# Interface mutations in a minibinder against TsaE

The target was tRNA threonylcarbamoyladenosine biosynthesis protein TsaE from Calditerrivibrio nitroreducens.

Target sequence: MNYNISSIDGLKSFISSHLELFKSKKILLFGELGAGKTTFVKILGELLGFKNISSPTFTIMNRYFNGDDIFIHLDLYRLTSLNELENIGFFDYIDTNYTIAVEWADRFNLKDMLDEYTLVELKKIDNDDRVVKINLKGE

Starting binder sequence: SFFARFLARLGREIARGEADAEKSKTILRGHIVILGQRRQAARGRDPPAFAELARLIRIAQRDVEILSQ

Modelled complex:
């Protein structure tokens, strides 16, 4: 499914009206640098009630808490091995019902390991224009 | 566990001739390292976990062998 998004408010409206595709899902984000992956995750996390969301490019994984609810935000850009994912607890978090957003998720054949995910591909068309492509796996 | 579910699914893909051999072997080799580390941590402390991890490692190693033929 492809969606044309022309603004940050448009992206917010898109995510808000399709929240069932993302809440409690393993969200795999694909796209070039500057395509809006981190912005997407920040908007999603805020819509889910989490605050102070920041890029995990250098921290690898950020965890956010809202009462008993947990939001996990990862960026695989800097990782060089699957063992590094193990060291941060990824394979245990993936068995939970937490919302987990993974930037640079085309690394390590991650989509081939998972039974269920929402794949989000962001493609920059113009300064503020994006195409958001959604592919679902699993039930 | 995640690893058990992955191995079950890959086993079905191998049986159907649908598995990508090189991609699957790359994943399996990484899993074998991780499972080995977890098995060592369970050694002498959690016998059921140790046994289960040993079983998963044997399955993963066999799958690498099959995919290498």
């Amino acid at each position: 499914m492809n969606y044309n998004i022309s603004s940050i408010d448009g992206l917010k409206s898109f995510i808000s009206s399709h929240l069932e595709l993302f809440k409690s899902k393993k969200i795999l984000l694909f796209g070039e640098l500057g395509a809006g992956k981190t912005t997407f995750v920040k908007i999603l996390g805020e819509l889910l009630g989490f605050k102070n969301i920041s890029s995990p490019t250098f921290t690898i994984m950020n965890r956010y808490f809202n009462g008993d609810d947990i939001f996990i935000h990862l960026d695989l850009y800097r990782l060089t091995s699957l063992n590094e994912l193990e060291n941060i607890g990824f394979f245990d978090y993936i068995d939970t019902n937490y919302t987990i957003a993974v930037e640079w998720a085309d690394r390590f054949n991650l989509k081939d390991m998972l039974d269920e995910y929402t794949l989000v591909e962001l493609k920059k068309i113009d300064n503020d224009d994006r195409v958001v492509k959604i592919n679902l796996k699993g039930e | 566990s995640f690893f058990a579910r992955f191995l079950a699914r890959l086993g079905r893909e191998i049986a159907r001739g649908e598995a990508d051999a090189e991609k699957s072997k790359t994943i399996l080799r990484g899993h074998i390292v991780i499972l080995g580390q977890r098995r060592q941590a369970a050694r002498g402390r959690d016998p059921p976990a140790f046994a289960e991890l040993a079983r998963l490692i044997r399955i993963a190693q066999r799958d690498v062998e099959i995919l290498s033929q």

All structures and binding effects described here were predicted by computation, and none was measured.

## The first helix and its neighbours at the acidic patch

Per the model, binding after S1->M/F2->W/I27->W moved sharply downward relative to the starting design, which remained the running best. Binder S1 had grazed target D95, F2 had rested against target F91, I94 and M113 with a backbone hydrogen bond to D95, and I27 had met target N109 and M113. Enlarging all three may have crowded the interface, but the mutant could not be placed reliably.

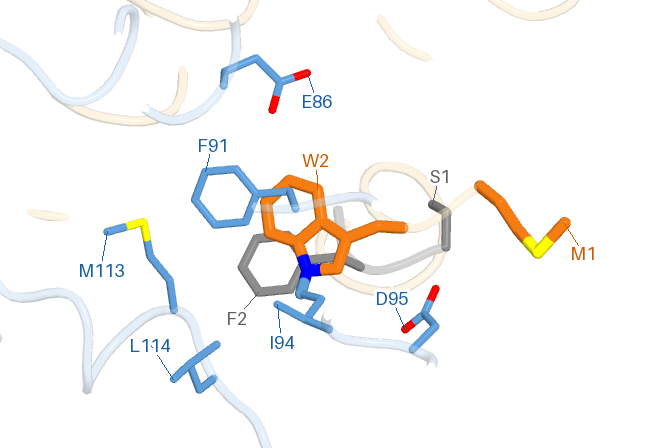
F2->W and S1->M near target F91, I94, D95 and M113, with old side chains gray, new ones orange and target residues blue. The close-ups each come from a single predicted structure, whose polar contacts are dashed; the text counts only contacts that most of the models share.

When S1->M/F2->W/R5->K was introduced, the predicted complex was much weaker. Binder R5 had formed salt bridges with target D95 and D115. Lysine retained the charge but lacked arginine's broad guanidinium group, which can engage carboxylates in several directions. With no dependable structure for the mutant, the loss could not be traced to a particular contact.

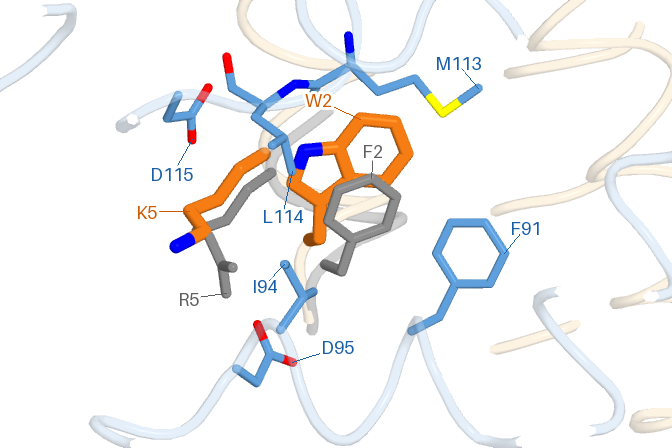
F2->W and R5->K laid onto the earlier design's pose, near target F91, I94, D95, M113 and D115.

S1->M/R5->K left the design a weaker predicted binder, with an uncertain position on the target. The drop was smaller than in the preceding mutant, suggesting that W2 had added to the harm in that background. Lysine may have bridged target D95 and D115 less well than arginine, although its effect could not be separated from that of binder M1.

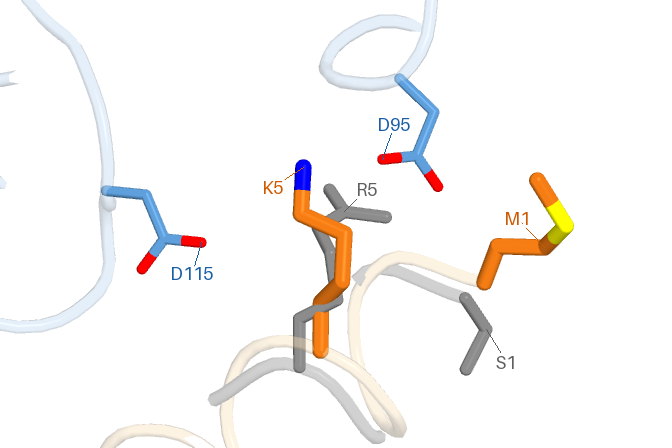
R5->K and S1->M beside target D95 and D115.

Modelled binding after R5->F/F6->Y/R38->Q fell far below the running best. The mutations removed the charges that had paired binder R5 with target D95 and D115, and binder R38 with target E86 and D92, while adding a hydroxyl to the ring beside target M113. No clear binding mode emerged. Losing both arginines opposite so acidic a surface was a plausible cause.

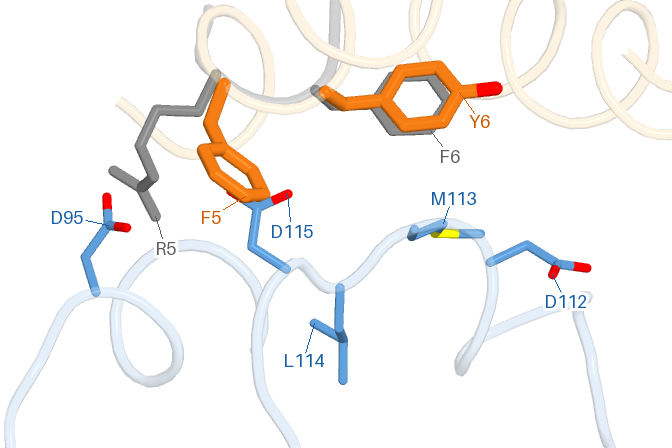
R5->F and F6->Y superposed on the earlier design's pose, near target D95, M113 and D115.

With R5->E/F6->W/K23->L introduced, the computed complex was far weaker, and its geometry was unresolved. Glutamate put a negative charge where the binder had faced target D95 and D115, and leucine could not keep the salt bridge from binder K23 to target D112. Poorer charge matching probably contributed, as might the larger ring at position 6, next to target M113.

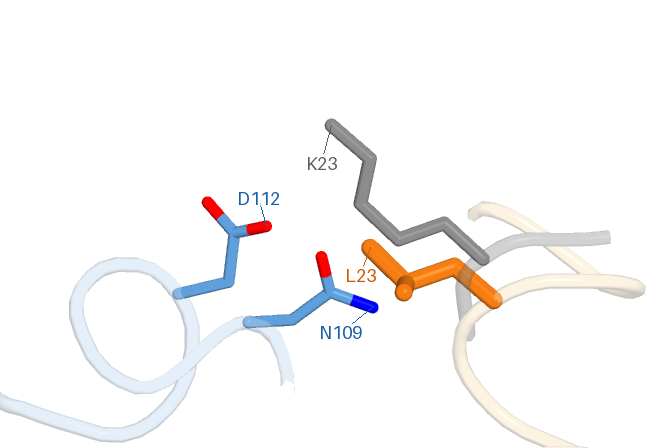
K23->L beside target N109 and D112.

R5->Y/R9->I/Q37->E made the design a much weaker binder in the model. Binder R9 had hydrogen-bonded to the backbone of target D112 and M113 and, like R5, paired with target D115. Binder Q37 had only brushed target N83. No trustworthy complex was obtained, but every mutation made the binder more negative, which presumably outweighed any relief of repulsion between R9 and target K137.

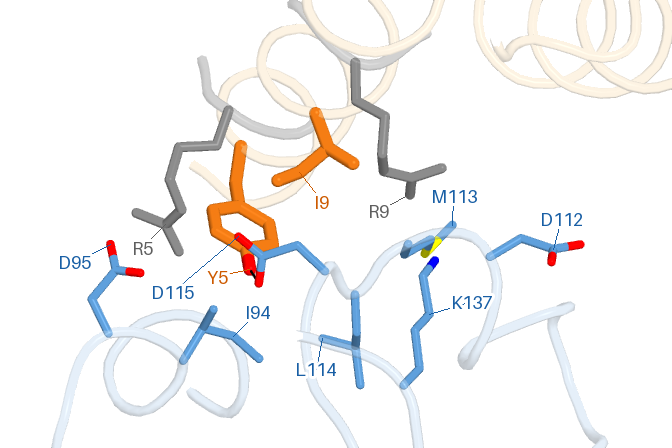
R9->I and R5->Y near target D95, D112, M113, D115 and K137.

Predicted binding after S1->M/I27->W dropped steeply, and the binder found no well-defined position. This was the first mutant without its change at position 2, so W2 was not required for a large loss. Either methionine near target D95 or the bulky indole near target N109 and M113, or the pair, apparently fitted this background poorly.

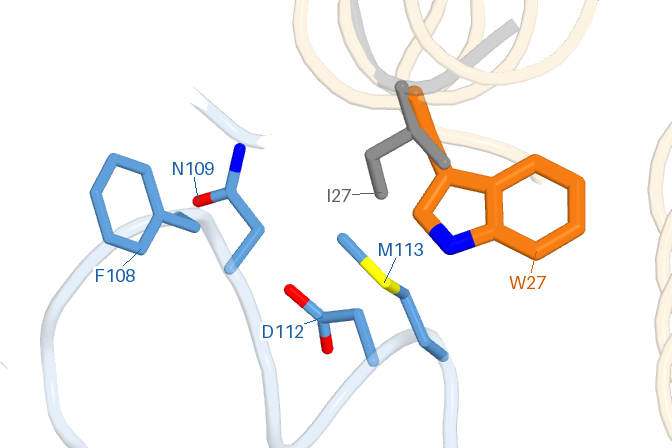
I27->W laid onto the earlier design's pose, near target F108, N109, D112 and M113.

## The hydrophobic centre around target F91 and M113

When F3->L/F6->W was introduced, the modelled complex was much weaker. Binder F3 had leaned on target F91, and F6 on target M113. Leucine gave up an aromatic pairing, while tryptophan demanded more room. Either could have disturbed the seating of the first helix, but the mutant's structure was too uncertain to tell.

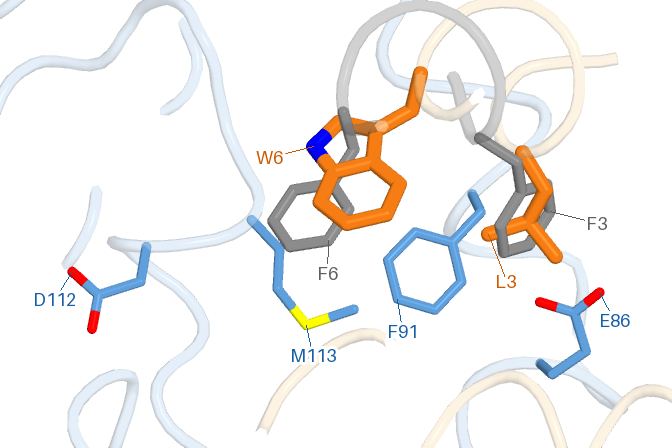
F6->W and F3->L near target E86, F91, D112 and M113.

F2->W/H31->F left the design a stronger predicted binder, and it became the running best. Binder W2 kept the packing against target F91, I94 and M113 and extended it to D95 and L114, though the backbone hydrogen bond to D95 was gone. Where H31 had only skimmed target L82 and M113, F31 sat against both and against F91. Fuller coverage of this hydrophobic patch probably outweighed the loss of binder R5's salt bridge to target D115 and R9's hydrogen bond to target D112. Neither mutation was tested alone.

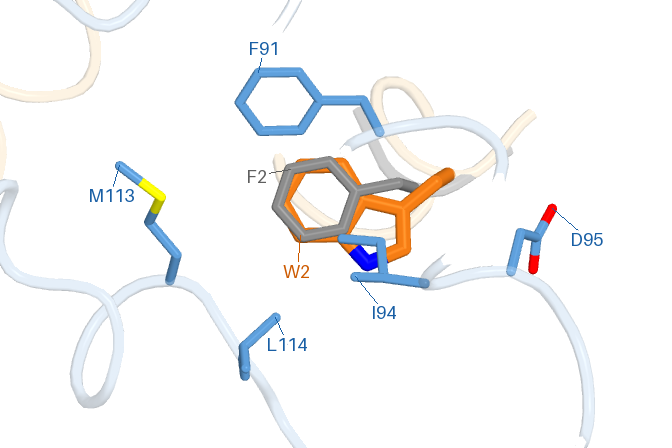
F2->W among target F91, I94, D95, M113 and L114.

Per the model, binding after R9->Y/K23->A/I27->M moved downward from the new running best. Binder R9 had hydrogen-bonded to the backbone of target M113 and lain against D115, whereas Y9 hardly reached target D112. A23 lost the lysine's salt bridge to D112 and made no lasting contact, while M27 met M113 as isoleucine had. The lost polar contacts were thus the likelier cause.

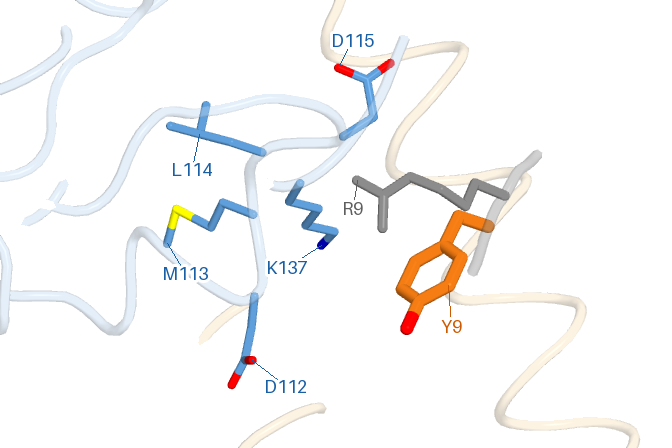
R9->Y near target D112, M113, D115 and K137.

On introducing F31->W/I34->V/R38->F, the predicted complex became far weaker and lacked a settled arrangement. Binder I34 had fitted against target L82, E86 and F91, and valine offered less reach. Phenylalanine could not replace the salt bridges from binder R38 to target E86 and D92, and tryptophan may have been too large for the space that F31 had filled.

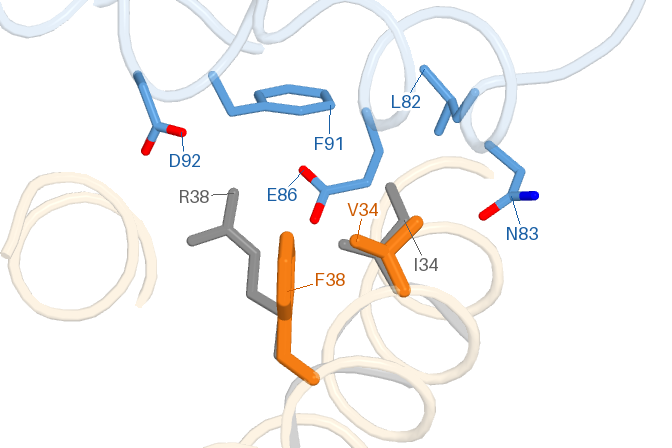
R38->F and I34->V superposed on the earlier design's pose, near target L82, E86, F91 and D92.

F6->Y/T26->N/F31->L produced a stronger binder in the model, and all three mutations were carried forward. Binder Y6 kept the contact with target M113, position 26 stayed clear of the target, and L31 lost the packing that F31 had made. Elsewhere, binder W2 and R9 gained hydrogen bonds to the backbone of target M113 and D112, respectively, while losing their packing against D95 and D115. Binder R5 recovered its salt bridge to D115. The first helix may have settled differently, but contacts at the mutated positions did not explain the gain.

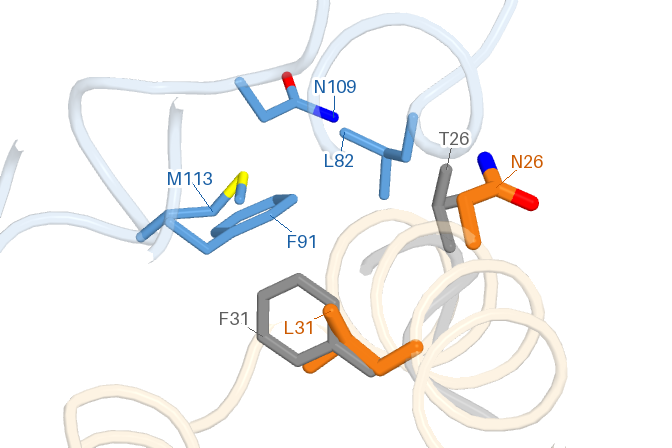
F31->L and T26->N with target L82, F91, N109 and M113.

Computed binding after F3->V/I27->L/L31->M moved sharply downward. Binder V3 no longer reached target F91, L27 preserved the contact with target M113, and M31, like leucine, made no consistent contact. Binder W2 also lost its hydrogen bond to the M113 backbone, although Y6 gained packing against target D112. Together with the earlier L3 mutant, this suggested that the ring at position 3 mattered.

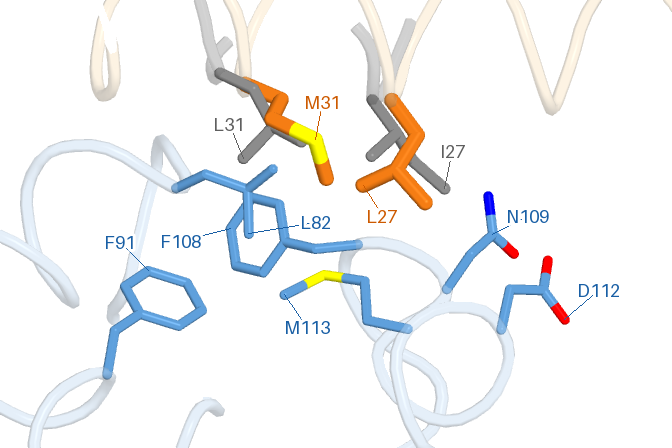
I27->L and L31->M near target L82, F91, N109 and M113.

## The second helix and the flanking salt bridges

When I27->M/R38->E was introduced, the complex was predicted to be much weaker, with no reliable orientation. Methionine at position 27 had earlier maintained contact with target M113. The charge reversal was therefore the stronger suspect, since it replaced binder R38's attraction to target E86 and D92 with likely repulsion.

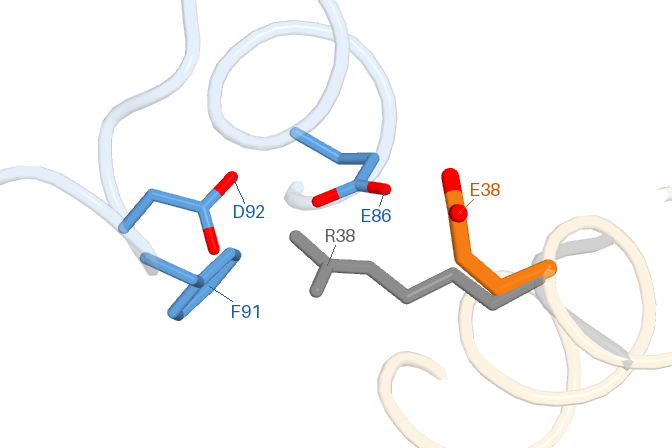
R38->E laid onto the earlier design's pose, beside target E86, F91 and D92.

F3->L/R5->N/G30->M left a far weaker predicted binder whose contacts could not be assigned. It removed both the ring that had met target F91 and the charge that had paired with target D95 and D115. Binder G30 had lain just within reach of target L82, so a long side chain there might also have held the second helix away from the surface.

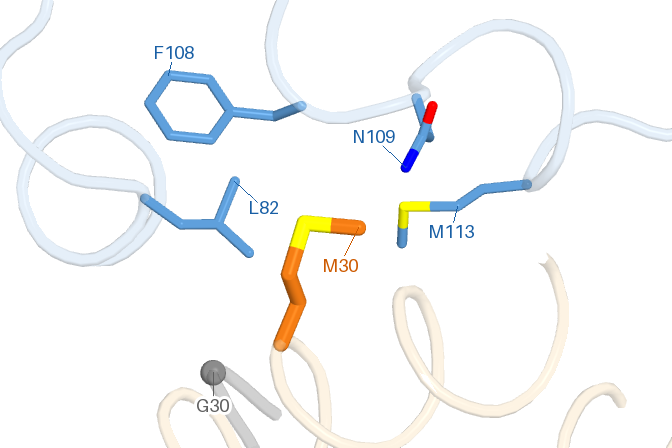
G30->M near target L82, F108, N109 and M113.

Modelled binding after K23->L/I27->W/L31->F moved upward, making this mutant the running best. Binder L23 exchanged the salt bridge to target D112 for packing against N109. Whereas I27 had met only target M113, W27 spread across N109, D112 and M113 and hydrogen-bonded to the backbone of F108, as an indole NH can. F31 again covered target L82, F91 and M113.

In the first helix, binder W2 and R9 gained packing against target L114 and D115 but lost their hydrogen bonds to M113 and D112, respectively, and Y6 left M113. The added aromatic surface probably compensated. W27 had appeared earlier in two much weaker predicted binders, both carrying M1, K23 and H31, so its value may have depended on its neighbours or been masked by M1.

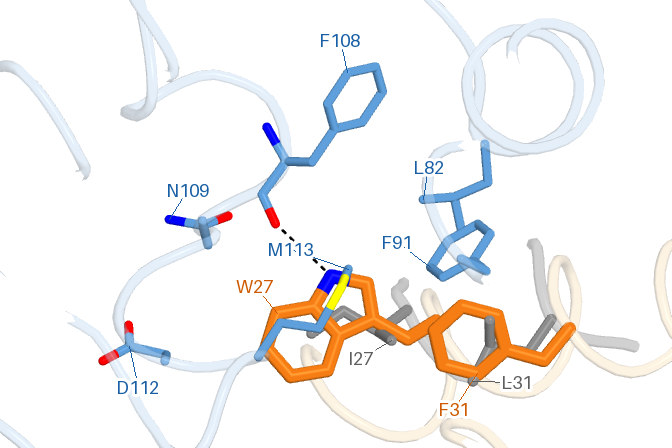
I27->W and L31->F among target L82, F91, F108, N109, D112 and M113.

With F3->L/R9->F/I34->L introduced, the computed complex was far weaker and could not be modelled with certainty. Phenylalanine could not reproduce binder R9's hydrogen bond to the backbone of target M113. The two leucines also reshaped the surface presented to target F91, removing a ring at position 3 and shifting the side-chain branch at position 34. Any of these changes could have contributed.

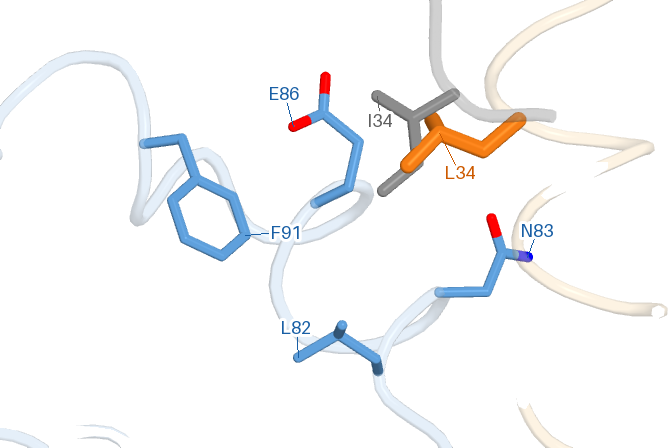
I34->L near target L82, N83, E86 and F91.

R5->N/F31->W/I34->W left the design a much weaker predicted binder, without a credible bound structure. Binder F31 and I34, about a helical turn apart, had shared target L82 and F91, and two tryptophans probably overfilled that space. Asparagine also forfeited the salt bridge from binder R5 to target D95.

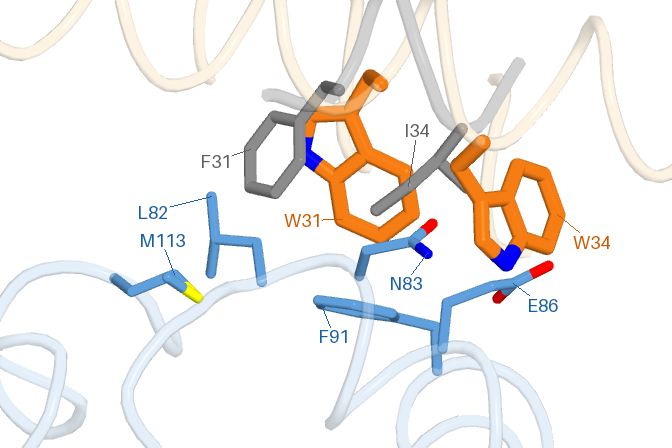
I34->W and F31->W superposed on the earlier design's pose, near target L82, E86, F91 and M113.

## The interface as a whole

The best design overall was the K23->L/I27->W/L31->F mutant, which differed from the start by F2->W/F6->Y/K23->L/T26->N/I27->W/H31->F. It was predicted to bind far better than the starting design, and its interface was modelled with confidence.

Final binder sequence: SWFARYLARLGREIARGEADAELSKNWLRGFIVILGQRRQAARGRDPPAFAELARLIRIAQRDVEILSQ

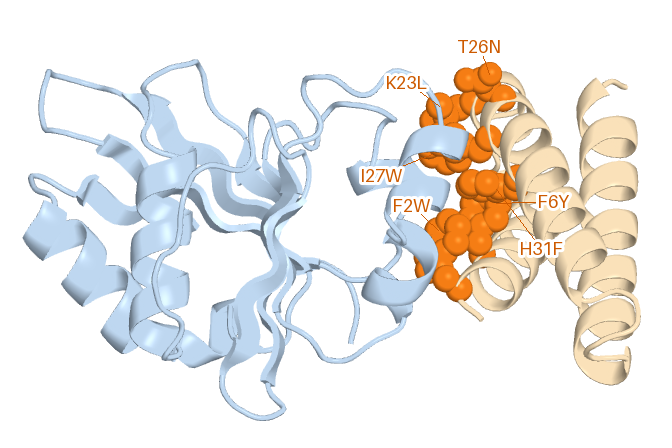
The whole final complex, with the target pale blue, the binder pale orange and side chains that differ from the start as orange spheres.

The predictions favored an aromatic centre flanked by positive charge, although mutations always came in groups and individual preferences were inferred. Binder W2, F3, F31 and I34 together covered the hydrophobic patch formed by target L82, F91, I94, M113 and L114. Binder W27, accompanied by L23, extended the interface to target N109 and the F108 backbone. At the edges, the predictions favored arginine at binder position 5 for target D95, at position 9 for the M113 backbone and D115, and at position 38 for E86 and D92. Binder Y6 and N26 were retained without a clear role at the final interface.

The changes to avoid, by these predictions, were replacing any of those arginines or reversing their charge, exchanging F3 for an aliphatic residue, and altering the size or branching of I34. Tryptophan at binder position 6 or 31 and methionine at position 1 or 30 likewise appeared only in weaker predicted binders.